# Side-chain changes in a minibinder against Rhodococcus RsbW

The starting design was a 65-residue minibinder modelled against the serine/threonine-protein kinase RsbW from Rhodococcus sp. OK302. It laid its helix and its third and fourth strands across a largely helical face of the target.

Target sequence: MLYRSTIEIPTHPAPFTTTALRELIAKLTRDCGVDADTTADLMLAINEAAIFLLSHAARDNVLKCQCALQTGVLRVMLATRMGSQIPPDPYSFELYLVRQLVDRMDLELHSESSASSPTAILVLEKVISRNAL

Starting design: MKRYSLKIVLRSGGRIYSYEFSFSSLEDLIFVLDFFIALARMNDIEDLEIVIRRYPKIFRYRFRR

Computed backbone of the complex, before any changes:
């Protein structure tokens, strides 16, 4: 099954943003027949990934989310412009939990110039087993 | 039936605080978990342990200053 979705969500207020992302994941997993335990793991993972990024996000910005499901692999990319020059800690609790819940997690920082804050990009991948029931 | 449990142990000012919760919904787990993580970040804690159980999976996290 091929599936692709892209959304941009305001970074504030954070509970609105995390709720929207959890609802997106819940709908996607329901539509694709993903089992309840995997769905719960993905919803928890997207919540913590978003909290991590939002804690570093620039004021009055958006969080970009791209979801794609292809050949049994769900790939989620979350991106936002950072609000400070301080590098995020990749060993925070949030990213620890994400790593436990997904098959691959990558954090990238992309700067276009030394004068602008970088964009943080967090990529999650999970192998999806279709629920036969 | 309660599908989730959360145990939090933290040390602050030399004292140990322990909290245990059970939830039937993921949303309630997330709310309480995120509250304690924010609380730990706002305070100068010396030690933090978090255990999340969703049978049969258990997730354990430990931070020590």
């Amino acid at each position: 099954m091929l599936y692709r979705s892209t959304i941009e969500i305001p970074t504030h207020p954070a509970p609105f943003t995390t709720t929207a992302l959890r609802e997106l994941i819940a709908k996607l997993t329901r539509d694709c027949g993903v089992d309840a335990d995997t769905t719960a793991d993905l919803m928890l993972a997207i919540n913590e990934a978003a909290i991590f990024l939002l804690s570093h996000a620039a004021r009055d910005n958006v969080l970009k989310c791209q979801c794609a499901l292809q050949t049994g692999v769900l790939r989620v990319m979350l991106a936002t412009r950072m609000g400070s020059q301080i590098p995020p800690d990749p060993y925070s609790f949030e990213l620890y939990l994400v790593r436990q819940l997904v098959d691959r997690m990558d954090l990238e920082l992309h700067s276009e110039s030394s004068a602008s804050s970088p964009t943080a990009i967090l990529v999650l991948e999970k192998v999806i087993s279709r629920n036969a029931l | 039936m309660k599908r989730y449990s959360l145990k939090i142990v933290l040390r602050s000012g030399g004292r140990i605080y322990s909290y245990e919760f059970s939830f039937s919904s993921l949303e309630d787990l997330i709310f309480v978990l995120d509250f304690f993580i924010a609380l730990a970040r706002m305070n100068d804690i010396e030690d933090l342990e978090i255990v999340i159980r969703r049978y049969p999976k258990i997730f354990r996290y430990r931070f020590r200053r």

The binder's helix ran from the target's A40 and M43 toward F93, while its strands covered F93, Y96 and L97 and reached the acidic D37 and D41. All structures and outcomes here were computed, and no affinity was measured. Each candidate was built on, and compared with, the best design so far, called the working design.

## The helix and third strand

The first candidate carried I50F, replacing a third-strand isoleucine that rested against the target's F93. It underperformed in silico, and no reliable bound arrangement emerged. A rigid phenyl ring may have been too bulky beside F93.

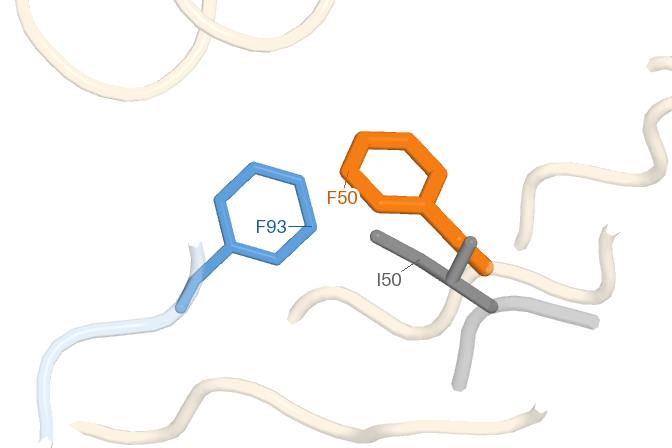
Binder change I50F beside target F93, with the old side chain in gray, the new one in orange and target residues in blue. Throughout, dashed lines are the polar contacts of just the one model drawn; the discussion ignores those that don't recur across predictions.

I30N and R54N came together. The binder's I30 had nestled among target R22, L44 and N47, and its R54 had formed salt bridges with target D37 and D41. This candidate underperformed by a wide margin and could not be placed with confidence. It gave up both hydrophobic surface and positive charge, and either loss could have mattered.

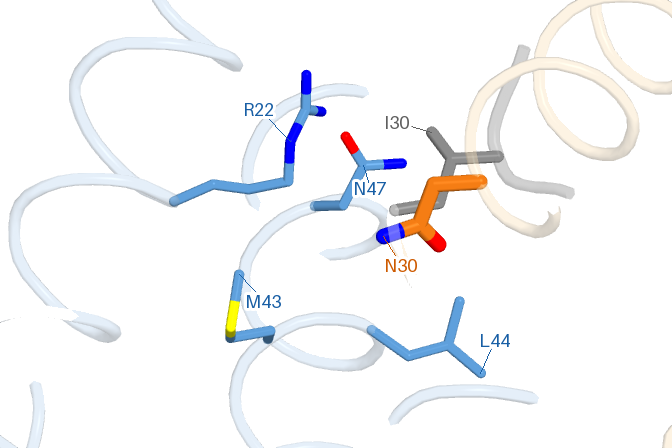
Binder change I30N with target R22, M43, L44 and N47.

L26N replaced a helix leucine lying on the target's A40 and M43. The candidate underperformed the working design, leaving its position on the target uncertain. An amide probably suited this patch poorly, since alanine and methionine side chains offer little to replace its hydrogen bonds to water.

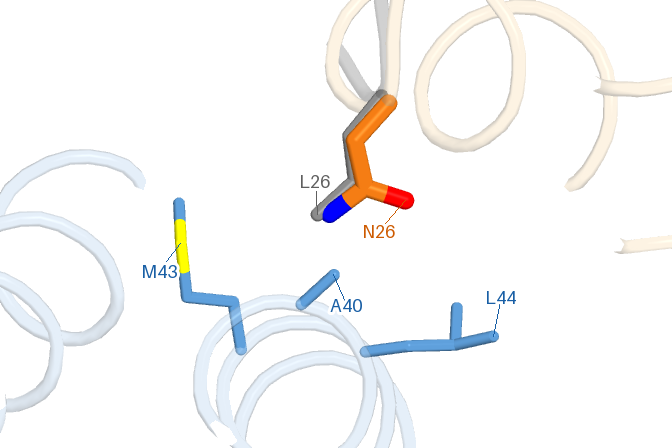
Binder change L26N with target A40, M43 and L44.

Another candidate combined I30M, L33I and Y61F. Binder I30 had contacted target R22, L44 and N47, L33 had touched target F93, and Y61, on the fourth strand, had covered target F93 and Y96. It underperformed badly, with no dependable model of the complex. All three replacements were hydrophobic, which suggests that shape, or the tyrosine hydroxyl, mattered too.

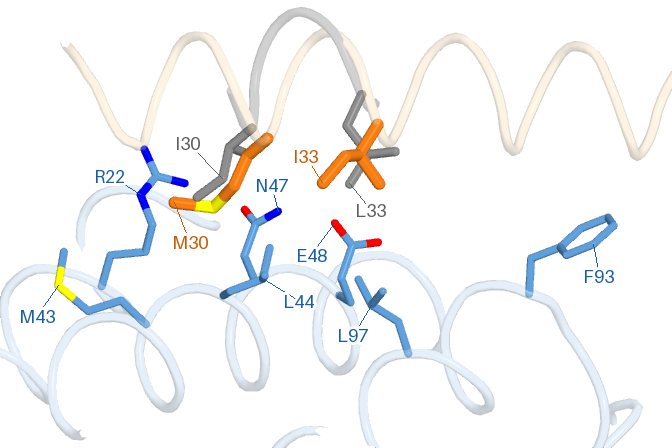
Binder changes I30M and L33I with target R22, L44, N47, F93 and neighbouring residues.

I30L, I37V and R54P altered the binder residues that met, respectively, the target's L44 patch, F93 and the D37/D41 pair. Together they heavily underperformed, and the binding mode was unresolved. Proline removes the charge and a backbone hydrogen-bond donor, so it could have disrupted the strand, though the other changes may have contributed.

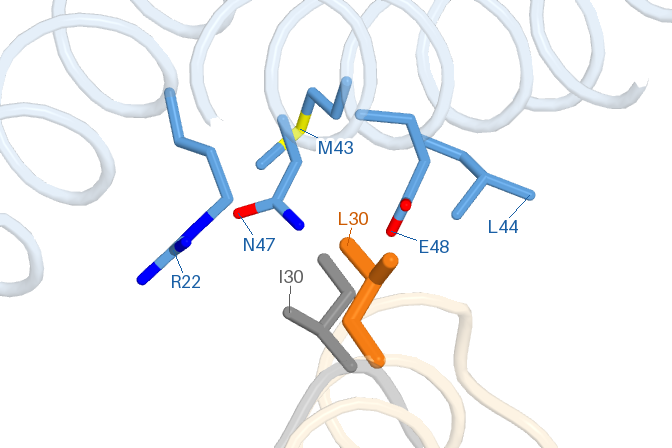
Binder change I30L with target R22, M43, L44, N47 and E48.

I37T and I50T replaced two binder isoleucines that both leaned on the target's F93. The pair underperformed in silico and yielded no trustworthy placement. Threonine keeps the branching but is smaller and more polar, so the ring probably lost some of its hydrophobic cover.

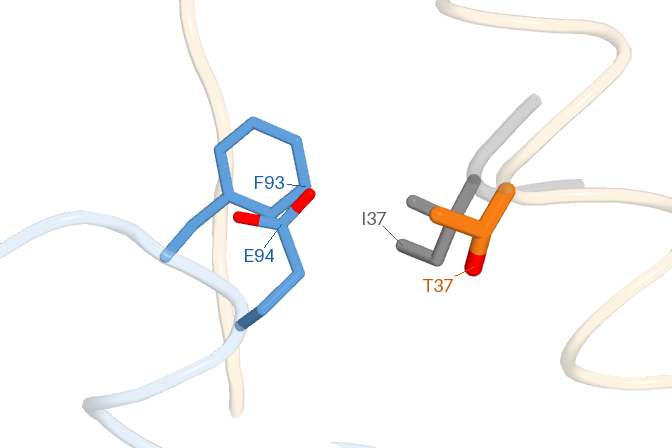
Binder change I37T with target F93 and E94.

L33I and I50M, both at contacts with target F93, were joined by R54K at the salt bridges to target D37 and D41. This candidate underperformed, and how it would dock remained unclear. Preserving charge and hydrophobicity was not enough, perhaps because branching or reach had changed at one or more of these sites.

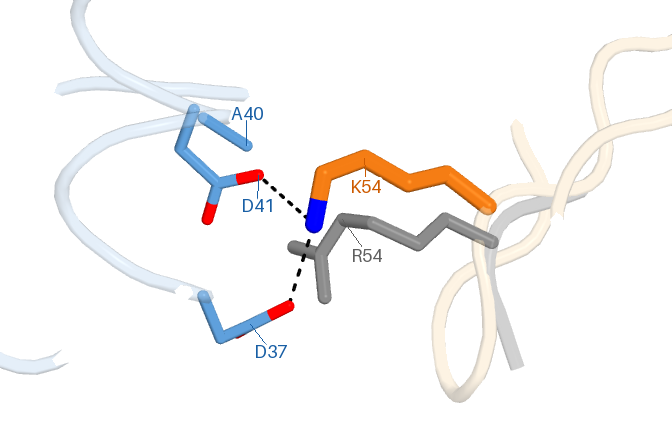
Binder change R54K with target D37, A40 and D41.

## The A40/M43 patch and the fourth strand

L26F put an aromatic ring where the binder's leucine had met target A40 and M43. The result underperformed the working design. The ring kept both contacts, but the binder shifted: its I30, L33 and I52 left target N47, F93 and L97, respectively, while its L48, R54 and F63 picked up target F93, A40 and Y96. The extra bulk seems to have pushed it into a less favorable fit.

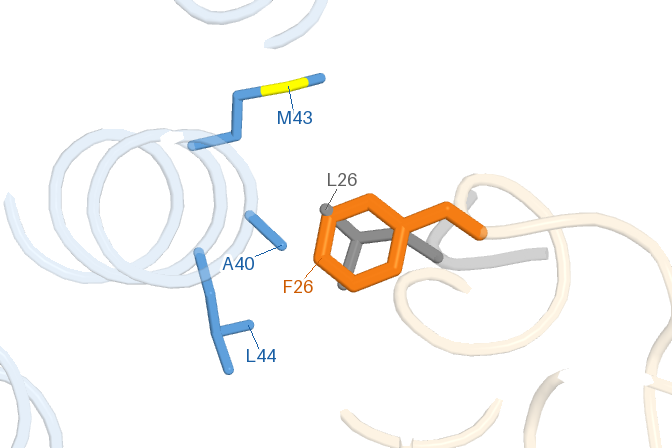
Binder change L26F with target A40, M43 and L44.

Y61I removed the binder's tyrosine from the target's F93 and Y96. In silico, it underperformed. Isoleucine still touched both and added target L97, and binder F63 reached F93. However, binder R60 lost its backbone hydrogen bond to target Y96, and binder I30 and L33 lost target N47 and F93. The tyrosine may have helped seat both strand and helix.

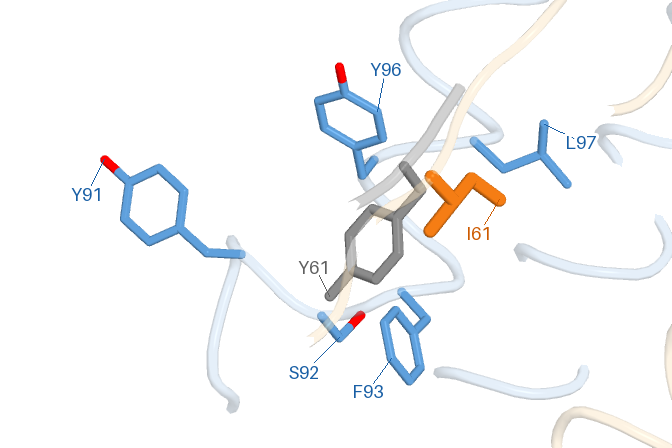
Binder change Y61I with target Y91, S92, F93, Y96 and L97.

The next candidate combined L26I, N43L and K57R. Binder L26 had sat on target A40 and M43, the loop residue N43 had no lasting target contact, and K57 had paired with target D41. It outperformed by a wide margin, and all three changes entered the working design.

Binder I26 kept the same partners, and L43 still made no consistent contact. R57 retained the salt bridge and added a hydrogen bond to the backbone of target Q100. Arginine's broad guanidinium group can serve several acceptors, which offers a plausible explanation, but none of these changes was tested alone.

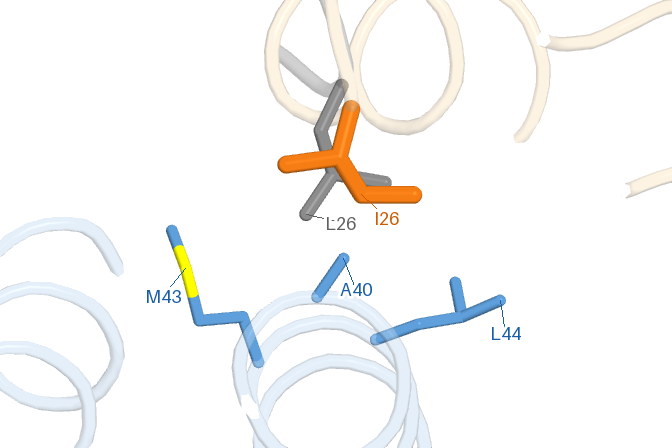
Binder change L26I with target A40, M43 and L44.

R3M and I26M followed. In the working design, binder R3 formed a salt bridge with target D37, and I26 lay against target A40 and M43. The candidate underperformed severely, with no convincing bound structure. The lost charge, the more flexible side chain at position 26, or both could have been responsible.

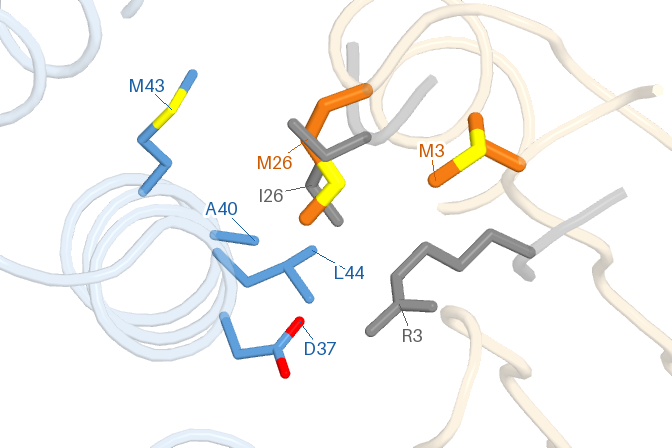
Binder changes I26M and R3M with target D37, A40, M43 and L44.

E20D shortened an acidic residue on the binder's second strand that had no regular target partner. It performed on a par with the working design and was not kept. Aspartate also stayed clear of the target, consistent with this position lying outside the interface.

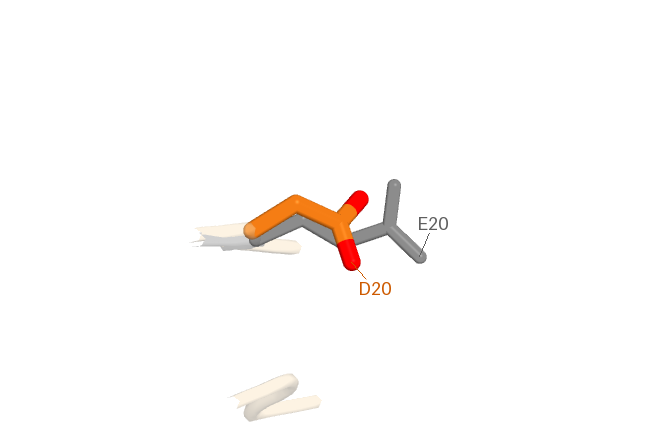
Binder change E20D, with no target residue near enough to be drawn.

F59H replaced the fourth-strand phenylalanine that rested on target L97, Q100 and L101. It greatly underperformed. Histidine held no stable contact and the binder moved, its L33 and I52 leaving target F93 and L97 and its R57 losing target D41. New contacts from binder L48, R54 and Y61 did not compensate. The smaller, more polar ring was probably a poor match for the two leucines.

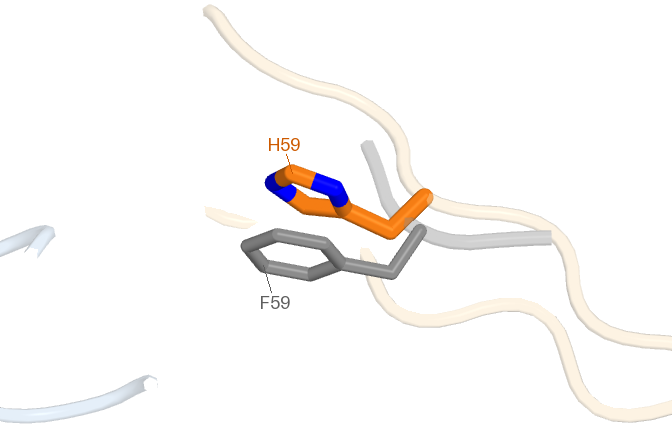
Binder change F59H, with the old binder overlaid on the new pose and no target residue near enough to be drawn.

## Around F93 and the helix's flanks

I37M changed a binder helix residue in contact with target F93. This candidate outperformed the working design in silico and replaced it. Methionine touched the same ring, so the contacts alone did not explain the gain. A longer, flexible side chain may have fitted it more closely, whereas the smaller valine and threonine had appeared only in underperforming combinations.

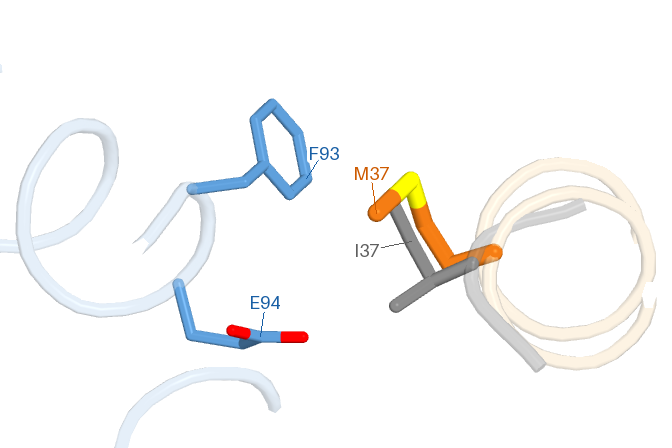
Binder change I37M with target F93 and E94.

R41K and I52V altered the binder's salt bridge to target E94 and its contact with target L97. The pair outperformed, and both were carried forward. Lysine kept the bridge, while valine only grazed target L44 and F93. Binder Y61 gained hydrogen bonds to the backbone of target Y91 and F93. The smaller valine may have let the strands settle differently, though the two changes were not separated.

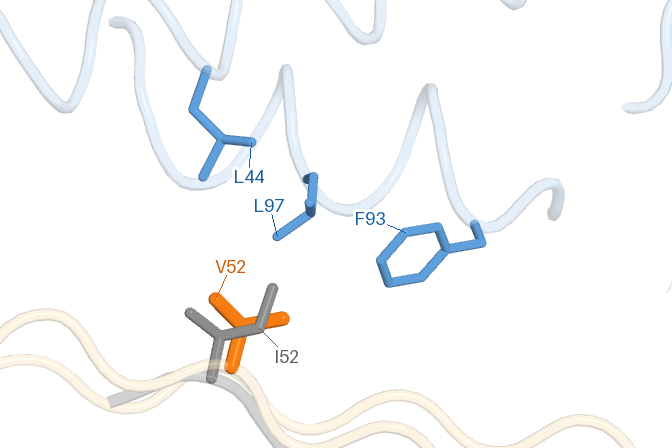
Binder change I52V with target L44, F93 and L97.

F31E introduced a charge at a binder helix position with no persistent target contact. The candidate roughly matched the working design, which stayed unchanged. Glutamate found no partner either, although binder I26 gained a contact with target L44. This side of the helix probably contributed little to the interface.

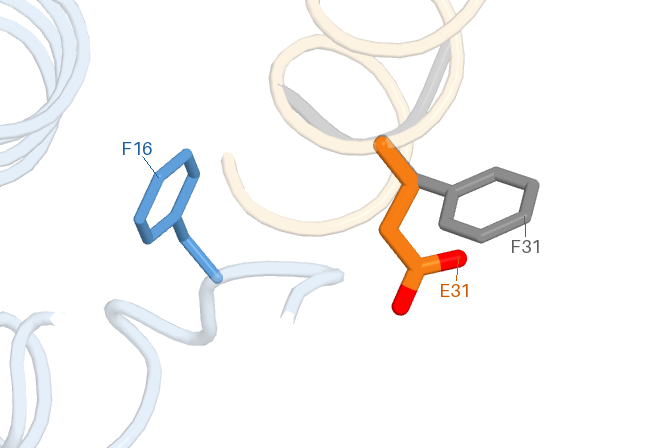
Binder change F31E with target F16.

D34N, F35Y and R65K were made together. Binder D34 had hydrogen-bonded to target N47, touched I51 and sat near the like-charged E48, while binder F35 and R65 had no sustained contacts. Performance in silico was essentially unchanged, and none was adopted.

Asparagine kept the hydrogen bond and removed the like-charge pairing but lost target I51, and the other two stayed unengaged. Binder I30 gained target M43, and binder V52 rested more fully on F93. Gains and losses may have cancelled, or the repulsion may have been minor.

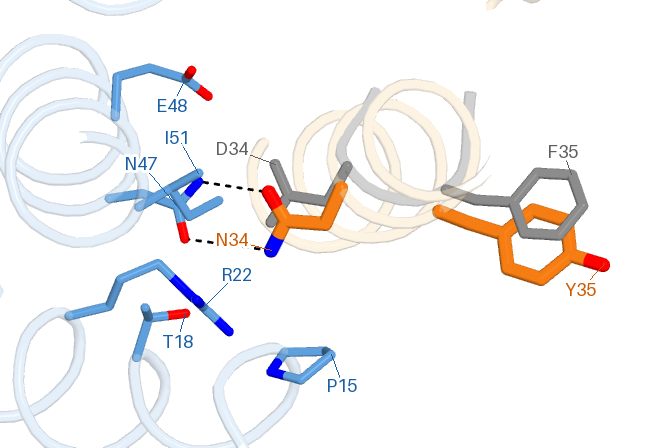
Binder changes D34N and F35Y with target R22, N47, E48, I51 and neighbouring residues.

E20D, away from the target, was paired with I50V, which trimmed a binder side chain touching target F93. The candidate neither outperformed nor underperformed appreciably and was set aside. Valine still reached the ring, although binder Y61 lost its hydrogen bond to the F93 backbone. Position 50 apparently tolerated a slightly smaller branched hydrocarbon.

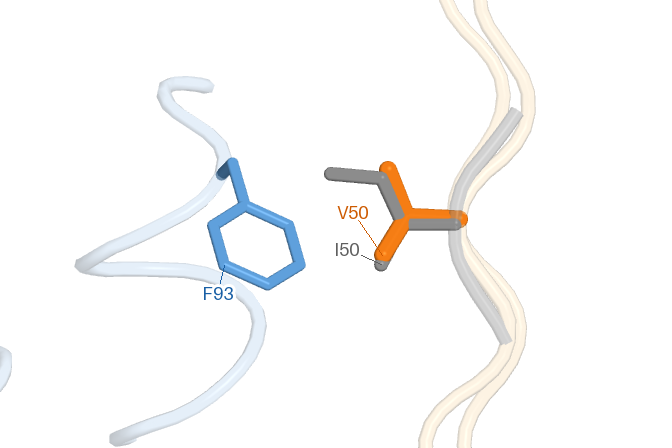
Binder change I50V with target F93.

## The whole interface

The best design carried L26I, I37M, R41K, N43L, I52V and K57R. It far outperformed the starting design in silico, with a confidently predicted interface.

Final design: MKRYSLKIVLRSGGRIYSYEFSFSSIEDLIFVLDFFMALAKMLDIEDLEIVVRRYPRIFRYRFRR

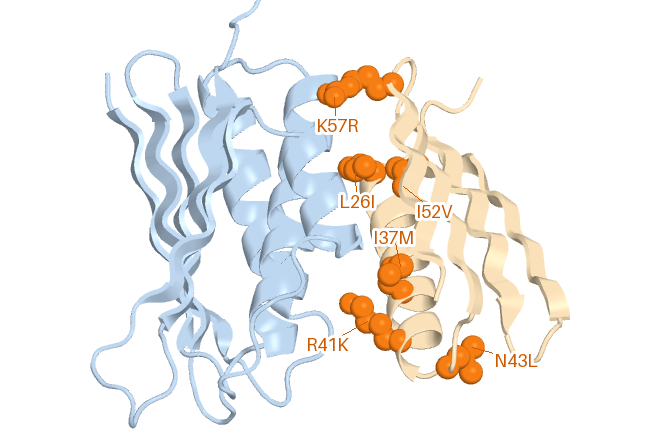
The final complex, with the target in pale blue, the binder in pale orange and side chains that differ from the start as orange spheres.

The predictions favor close hydrophobic cover of the target's F93, supplied by binder L33, M37, I50 and Y61. Methionine was preferred to isoleucine at 37, and isoleucine or valine suited 50. On the fourth strand, they favor F59 against target L97 and L101, and Y61 against target Y96 and the nearby backbone, beside the backbone hydrogen bond from binder R60. The target's A40, M43 and L44 were best served by branched aliphatic residues, isoleucine at binder 26 and 30, although the evidence for isoleucine itself came from combined changes.

Around these patches, the predictions favor complementary charge: binder R3, R54 and R57 facing target D37 and D41, binder K41 facing target E94, and binder E27 facing target R22. Binder position 34 could reach target N47 with either aspartate or asparagine.

They argue against phenylalanine at binder 26 or 50, polar replacements at 26 or 59, and isoleucine at 61. Changes at 30, 33 and 54 also call for caution, since every combination containing one underperformed, even when the substitutions looked conservative.